# Mutations in a minibinder against a Glutamicibacter flavin reductase like domain-containing protein

The target was the flavin reductase like domain-containing protein from Glutamicibacter.

Target sequence: MSIDVRVPETAHQSIDQRDLRNAFSQFATGVTVITTTDLDGRSYGLTANSFSSVSMDPALLLFCPSKTIASLPVLERSGHFTVNILRANQQGLARQFARPSEDKFAGVDYSMGIFGDPVLGGCLATFQCSLYSNHDAGDHRVLIGQVHEFSYHPEHEALLFHQGQMSGSQS

Starting binder sequence: MKKEQFLKAQERQLKILEKAGLKDYVKKFKKLLKKFKKLIKKGSKEYKKLYREMRILFLEALRAQRQ

The two are predicted to dock like this:
């Protein structure tokens, strides 16, 4: 039997967003860098932890970018992206792509994927996607991608994000 | 990105279209790829515009397969 939790009227109108973020952060995730390329060949990237698999047939995944990120119009217009799942020794890469003011690709090892997107070197896994669908979800989008090529390296340790901290998966 | 990396991506795209059995798209993509190779050989900057067109065609083909 599930417990009915009634949301108080004031909580419905004034949820403490910092507390909500803390609550969400109890769910441990991996860490990704999402990469794409605009029609002029310029590359963009952002760090995200909202990745999930969606479907085996067709092969679908998702991630949930904020509506305020600079690369969202690029993702929507180009219609493709690559998910780069980071391994434990790539915390620096995660921070580099999370910072809005740095040259995000400076010193980054990457190759060009099937859509022209950067495919980051040394990752735990990569998924090269076309944009399958795009859904409005409050202050975020849900972007569903169809996977066309992928790679993975199960011998590598995953980079995890939990309670605001990055760490290796093997403690 | 190097011009060689664009060509590599396009050749992989062509293989995907061929594997999918999208014969009309394969034919059109091959014609554009031949033109792209000529532009690269001539040193023409127009190869970037053609790369953009070829990427749009590839995405269109993938969407057509979905239906």
């Amino acid at each position: 039997m599930s417990i009915d939790v009634r949301v108080p009227e004031t909580a419905h109108q004034s949820i403490d967003q910092r507390d909500l973020r803390n609550a969400f952060s109890q769910f441990a995730t991996g860490v990704t860098v999402i990469t794409t390329t605009d029609l002029d060949g310029r590359s963009y990237g952002l760090t995200a932890n909202s990745f999930s698999s969606v479907s085996m047939d067709p092969a679908l995944l998702l991630f949930c970018p904020s509506k305020t990120i600079a690369s969202l119009p690029v993702l929507e217009r180009s219609g493709h992206f690559t998910v780069n799942i980071l391994r434990a020794n790539q915390q620096g890469l995660a921070r580099q792509f999370a910072r809005p003011s740095e040259d995000k690709f400076a010193g980054v090892d990457y190759s060009m994927g099937i859509f022209g997107d950067p495919v980051l070197g040394g990752c735990l896994a990569t998924f090269q996607c076309s944009l399958y669908s795009n859904h409005d979800a409050g202050d975020h989008r849900v972007l569903i991608g169809q996977v066309h090529e992928f790679s993975y390296h199960p011998e590598h340790e995953a980079l995890l994000f939990h309670q605001g901290q990055m760490s290796g998966s093997q403690s | 990105m190097k011009k060689e990396q664009f060509l590599k991506a396009q050749e992989r795209q062509l293989k995907i279209l061929e594997k999918a059995g999208l014969k009309d798209y394969v034919k059109k993509f091959k014609k554009l790829l031949k033109k792209f190779k000529k532009l690269i050989k001539k040193g023409s900057k127009e190869y970037k515009k053609l790369y953009r067109e070829m990427r749009i065609l590839f995405l269109e083909a993938l969407r057509a397969q979905r239906q």

All structures and changes in binding described here were computed, and none was measured.

## The ends of the binder and the target's Met112–Gly116 segment

Arg66Leu, at the end of binder helix 3, was predicted to bind more weakly than the starting design. The arginine had rested against target Tyr132 and hydrogen-bonded to its backbone. A leucine side chain cannot form such a bond, which may have contributed, but the variant could not be placed reliably on the target and its contacts were unknown. The starting design remained the current lead.

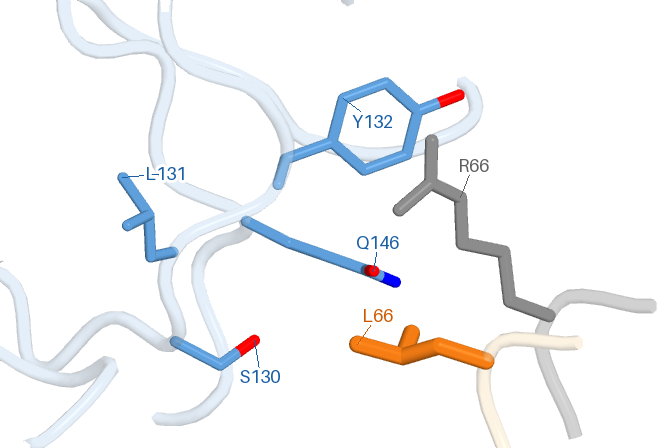
Arg66Leu near target Ser130, Leu131, Tyr132 and Gln146, with the old side chain in gray, the new one in orange and target residues in blue. Only one of the repeated predictions is pictured each time, with dashes for its possible hydrogen bonds; some don't hold up in repeat predictions, and the text doesn't count them.

Ala9Ile, in helix 1, gave a predicted gain and became the current lead. The alanine had only grazed target Met112, Gly113 and Ile114, whereas isoleucine packed against Gly116, suggesting that a larger nonpolar group filled space beside this segment. Elsewhere, binder Met1 reached target Gly41, and binder Arg55 gained a hydrogen bond to His80. Binder Gln5 and Phe6 lost their packing on Met112, and Arg66 lost its bond to the Tyr132 backbone.

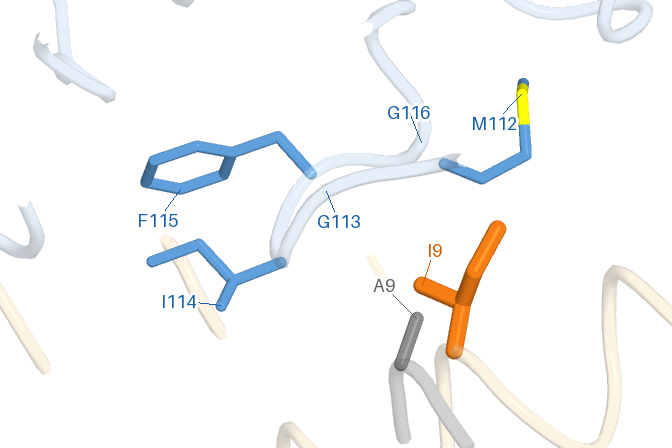
Ala9Ile beside the target segment from Met112 to Gly116.

Lys2Arg, in the binder's N-terminal loop, left predicted binding about the same and was not kept. Neither side chain made a lasting contact with the target, and the exchange preserved the positive charge.

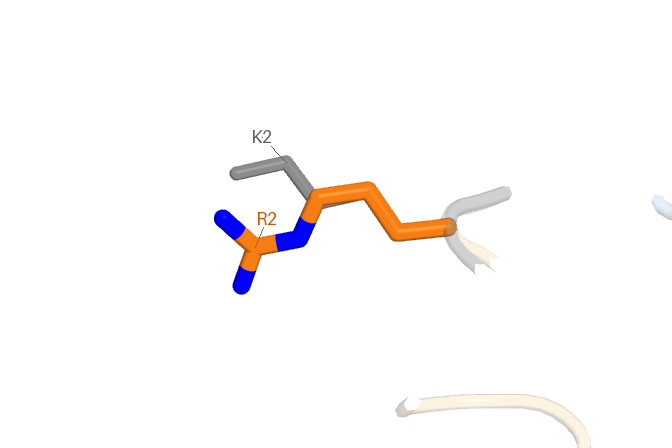
Lys2Arg, with no target residue near enough to be drawn.

## The target's His80–Phe115 surface and adjoining loop

Arg55Asn, in helix 3, was level with the current lead by the score and was set aside. Arginine had lain against target Ser78 and His80, hydrogen-bonding to His80 and to the Ser78 backbone. The shorter asparagine retained only a bond to His80, and binder Met1 lost its contact with target Gly41. The additional contacts of arginine therefore seemed to bring little net benefit.

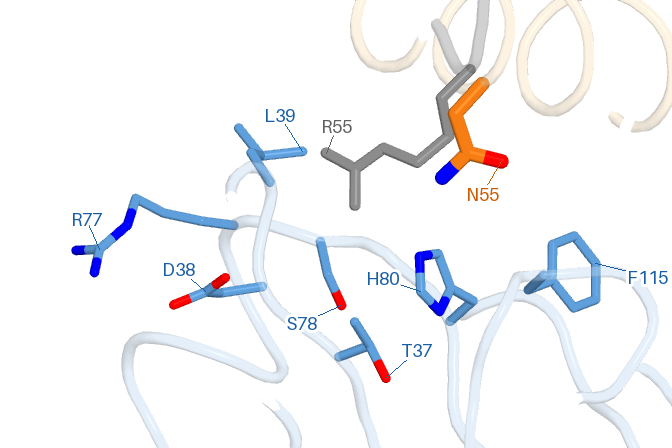
Arg55Asn with target Leu39, Ser78, His80 and Phe115 among the surrounding residues.

Phe58Ile, one turn further along helix 3, was disfavored by the calculation. The phenylalanine ring had packed against target Phe115, but isoleucine found no stable partner, and binder Leu59 also lost contact with Phe115. New packing of binder Tyr51 on target Leu39 and a restored bond from Arg66 to the Tyr132 backbone apparently did not make up for the aromatic pairing.

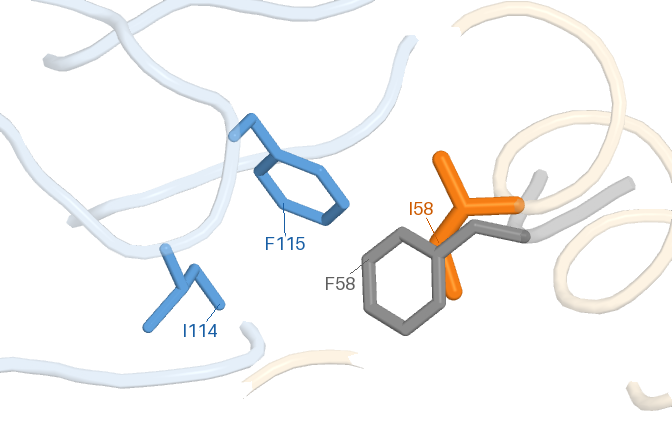
Phe58Ile opposite target Ile114 and Phe115.

Arg55His+Leu62Trp, both in helix 3, produced a large predicted loss. Histidine kept the packing and hydrogen bond with target His80 and exchanged the Ser78 contacts for packing on Leu39. Leu62 had lain against target Phe115 and His148; tryptophan instead met Gln146 and His148 and hydrogen-bonded to the latter. The bulky indole may have been a poor replacement for leucine on Phe115, although the effects of the two mutations could not be separated.

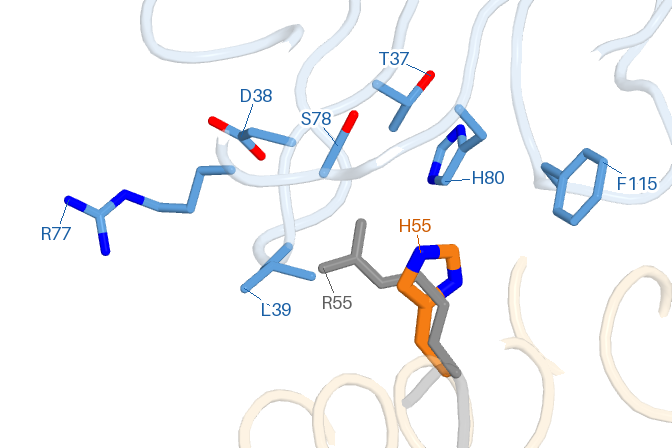
Arg55His shown with target Asp38, Leu39, Ser78, His80 and Phe115.

With Arg12Leu+Phe58Tyr, in helices 1 and 3, the binder was predicted to bind far more weakly. Arg12 had hydrogen-bonded to the backbone of target Met112 and leaned on Ile114, while Phe58 had contacted Phe115. No dependable model of the new complex emerged. Removing the arginine's hydrogen-bond donors or introducing a hydroxyl into a nonpolar contact could each have been responsible.

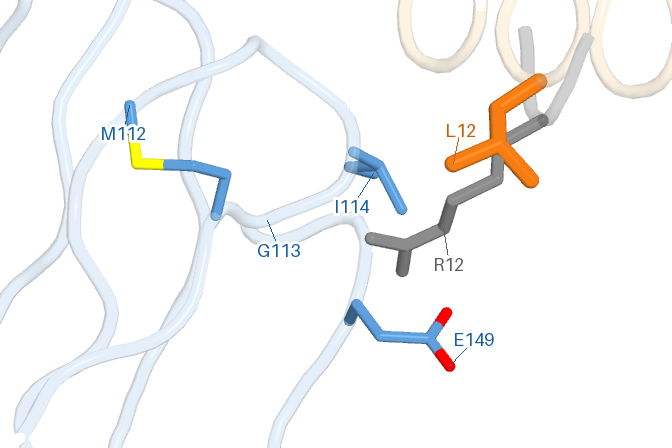
Arg12Leu near target Met112, Gly113, Ile114 and Glu149.

Gln13Asn+Leu59Glu, spanning the same two helices, was far inferior by the score. In the current lead, Gln13 formed a hydrogen bond to the backbone of target Ile114, and Leu59 sat against Phe115. The variant's binding geometry was too uncertain to interpret. Asparagine may have been too short to reach the backbone, and glutamate may have been costly to place beside an aromatic ring.

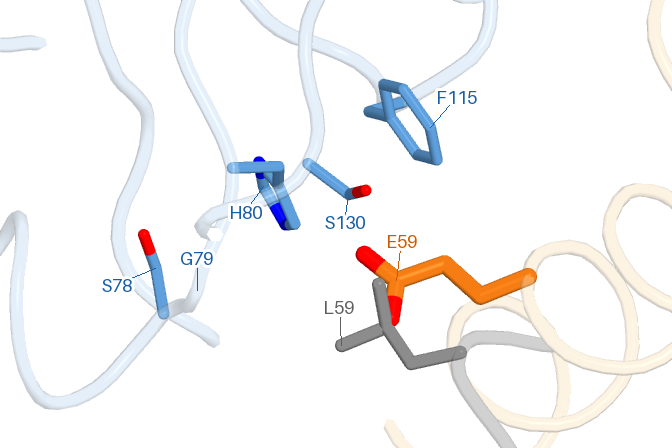
Leu59Glu with target Ser78, Gly79, His80, Phe115 and Ser130.

Arg55Ile, in helix 3, was predicted to bind more tightly and joined Ala9Ile in the current lead. Isoleucine gave up the arginine's hydrogen bonds and its contact with target Ser78, packing instead against both His80 and Phe115. Binder Ile9 also gained contact with target Met112. Since asparagine had bonded to His80 without improving the prediction, nonpolar packing across the two rings appeared more useful here than hydrogen bonding.

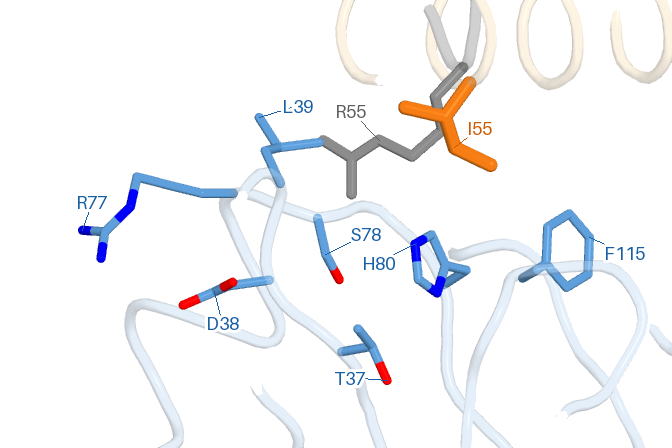
Arg55Ile amid target residues including Leu39, Ser78, His80 and Phe115.

Leu59Glu+Leu62Ile, in helix 3, was strongly disfavored relative to this new lead. Glutamate still touched target Phe115 but lacked the leucine's contact with Gly79, while Ile62 retained Phe115 and His148 as partners. A salt bridge present in the current lead, between binder Arg12 and target Glu149, disappeared. Both variants containing Leu59Glu fared badly, consistent with a penalty for partly burying a carboxylate, but that mutation was never examined alone.

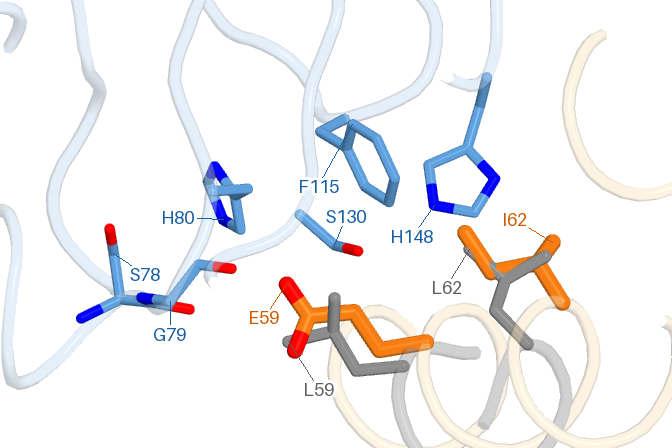
Leu59Glu+Leu62Ile facing target Gly79, His80, Phe115, Ser130 and His148.

Phe58Leu, also in helix 3, led to a large predicted loss. Like phenylalanine, leucine packed against target Phe115, so the local contacts did not explain the size of the effect. Further away, binder Met1 and Phe6 came off target Gly41, and Ile9 moved from Gly116 to Ile114. Together with Phe58Ile, this suggested that the flat phenyl ring seated the binder in a way that branched aliphatic side chains did not.

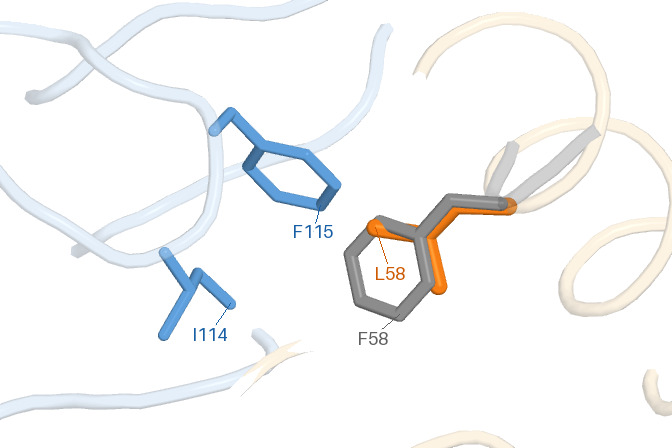
Phe58Leu next to target Ile114 and Phe115.

## The rim of the interface and the contacts around target Ile114

Lys2Arg, now introduced into the lead carrying Ile9 and Ile55, made no appreciable difference to the prediction. This loop position again had no persistent target partner with either side chain. Neighboring Met1 gained a contact with target Gly116 without evident benefit, and the mutation was not retained.

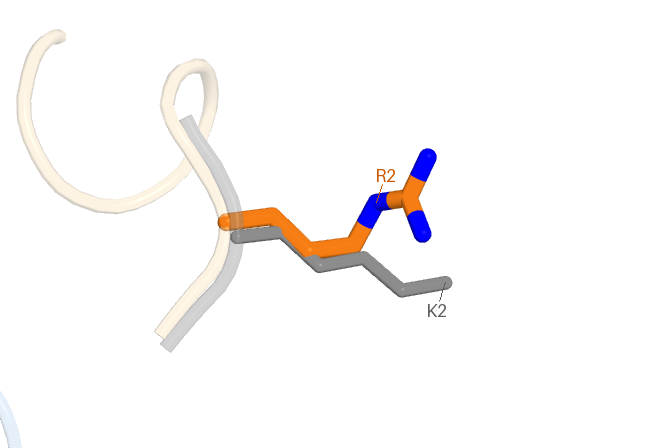
Lys2Arg, with no target residue within drawing range.

Arg12Gln+Ile55Val, in helices 1 and 3, was predicted to bind much more weakly. Arg12 had bonded to the backbone of target Met112, packed against Ile114 and paired with Glu149, whereas the shorter, neutral glutamine only brushed Met112, Gly113 and Ile114. Valine, one carbon smaller than isoleucine, lost Phe115 and scarcely reached His80. Both positions thus withdrew from the target, and either or both could have caused the loss.

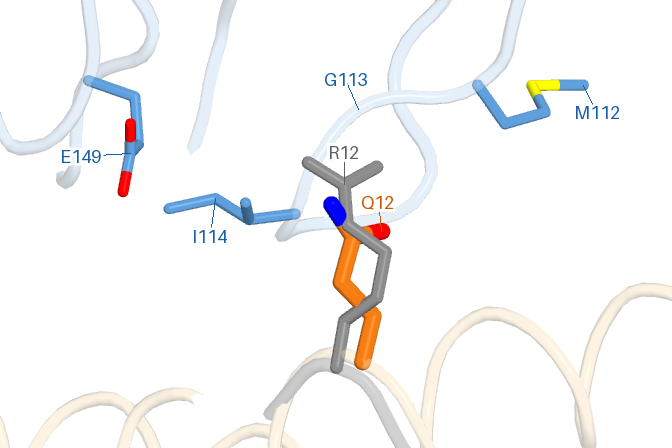
Arg12Gln alongside target Met112, Gly113, Ile114 and Glu149.

Lys8Ser+Tyr51Trp, in helices 1 and 3, was favored by the calculation, and both mutations entered the current lead. Neither lysine nor serine at position 8 engaged the target steadily. Tyr51 had only skimmed target Leu39, Phe115 and Gly116, while the larger tryptophan packed against Phe115. Binder Ile9 also shifted from Gly116 to Ile114. The added aromatic contact was a plausible source of the gain, but no variant separated it from an indirect effect of Lys8Ser.

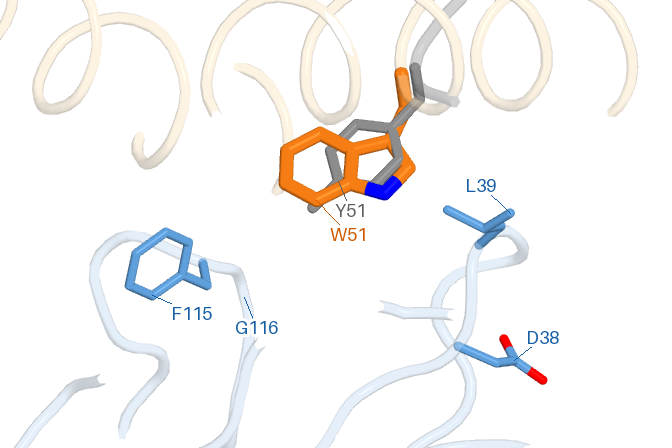
Tyr51Trp with target Asp38, Leu39, Phe115 and Gly116.

Met54Ala, in helix 3, was essentially neutral by the score and was not carried forward. Although position 54 lay among interface residues in the sequence, neither methionine nor alanine held a contact with the target, which probably explained the tolerance for a much smaller side chain.

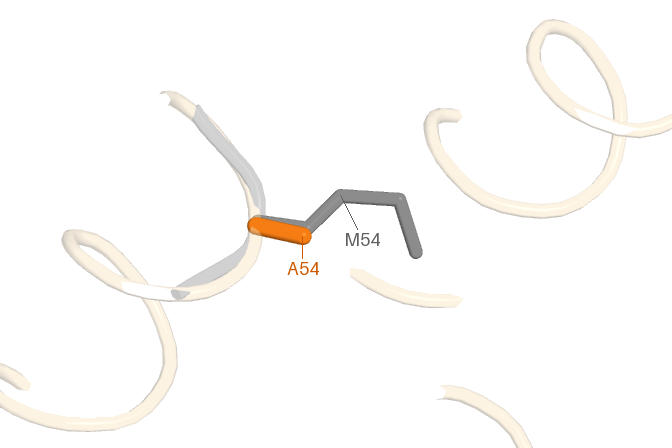
Met54Ala, with no target residue close enough to appear.

For Gln13Ser+Leu59Ile, in helices 1 and 3, the calculation returned a large loss. Serine lacked the glutamine's hydrogen bond to the backbone of target Ile114 and hardly touched that residue. Ile59 kept Phe115 but exchanged His80 for Ser130. Binder Ile9 and Ile16 lost their packing on Ile114, and the Arg12 salt bridge to Glu149 broke. New contacts from binder Lys48, Phe58 and Arg63 to target Asp40, Ile114 and Ser130, respectively, did not compensate. The pattern suggested a loosening of helix 1, although it could not be assigned to either mutation alone.

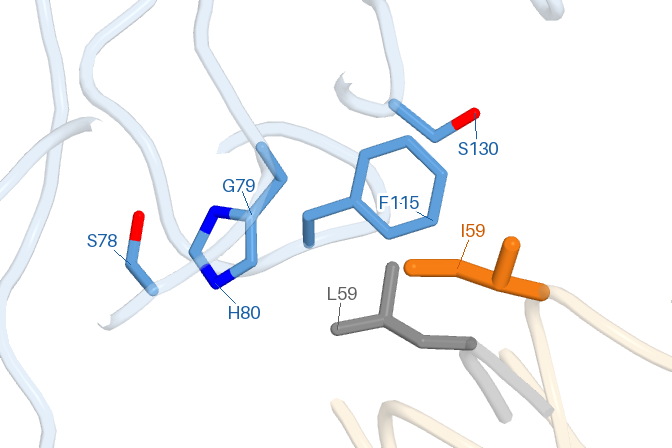
Leu59Ile near target Ser78, Gly79, His80, Phe115 and Ser130.

Lys2Arg+Gln5Glu, in the N-terminal loop and helix 1, was predicted to bind about as tightly as the current lead and was not adopted. Position 2 still had no stable partner, and glutamate at position 5 made only the glancing contact with target Met112 that glutamine had made. Binder Trp51 lost its packing on Phe115 without a clear penalty, a reason for caution in crediting that contact with the earlier gain.

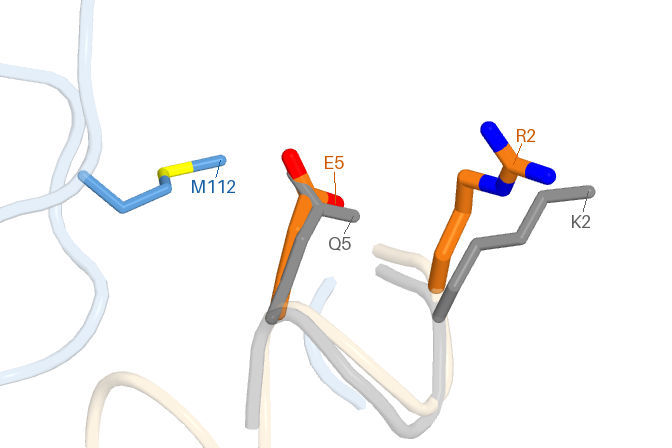
Lys2Arg+Gln5Glu shown with target Met112.

## The interface as a whole

The best design was Lys8Ser+Ala9Ile+Tyr51Trp+Arg55Ile. It was predicted to bind far more tightly than the starting design, and its interface was modelled with confidence.

Final binder sequence: MKKEQFLSIQERQLKILEKAGLKDYVKKFKKLLKKFKKLIKKGSKEYKKLWREMIILFLEALRAQRQ

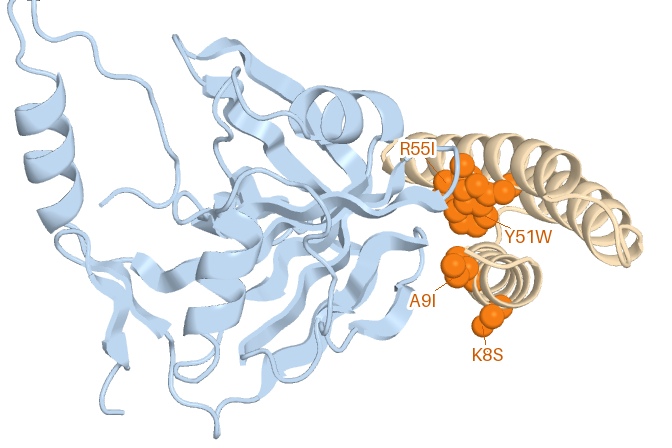
The final complex, with the target in pale blue, the binder in pale orange and the side chains that differ from the start as orange spheres.

The predictions favored a binder that surrounded target Phe115 with nonpolar side chains from helix 3. Ile55 and Leu59 spanned His80 and Phe115, Leu62 spanned Phe115 and His148, and Phe58 and Trp51 supplied aromatic contacts. Single mutations supported phenylalanine over leucine or isoleucine at position 58, and isoleucine over arginine or asparagine at 55. Support for tryptophan at 51 and leucine at 59 and 62 came only from paired mutations.

On helix 1, the calculation preferred isoleucine to alanine at position 9, against target Met112 and Ile114. It also appeared to favor long polar side chains that reached the target backbone: Gln13 to Ile114, and Arg12 to Met112, with a salt bridge to Glu149. At the far end of helix 3, arginine was preferred to leucine at position 66, where in the final model it packed on target Tyr132 and hydrogen-bonded to Ser130, Gln146 and the Leu131 backbone. The mutations tried at binder positions 2, 5 and 54 mattered little.

The clearest changes to avoid, by these predictions, were removing the ring at position 58 and replacing Arg66 with leucine. Paired mutations also argued against shortening residues 12 or 13, histidine or valine at 55, glutamate or isoleucine at 59, and tryptophan or isoleucine at 62, although their individual costs remained unresolved.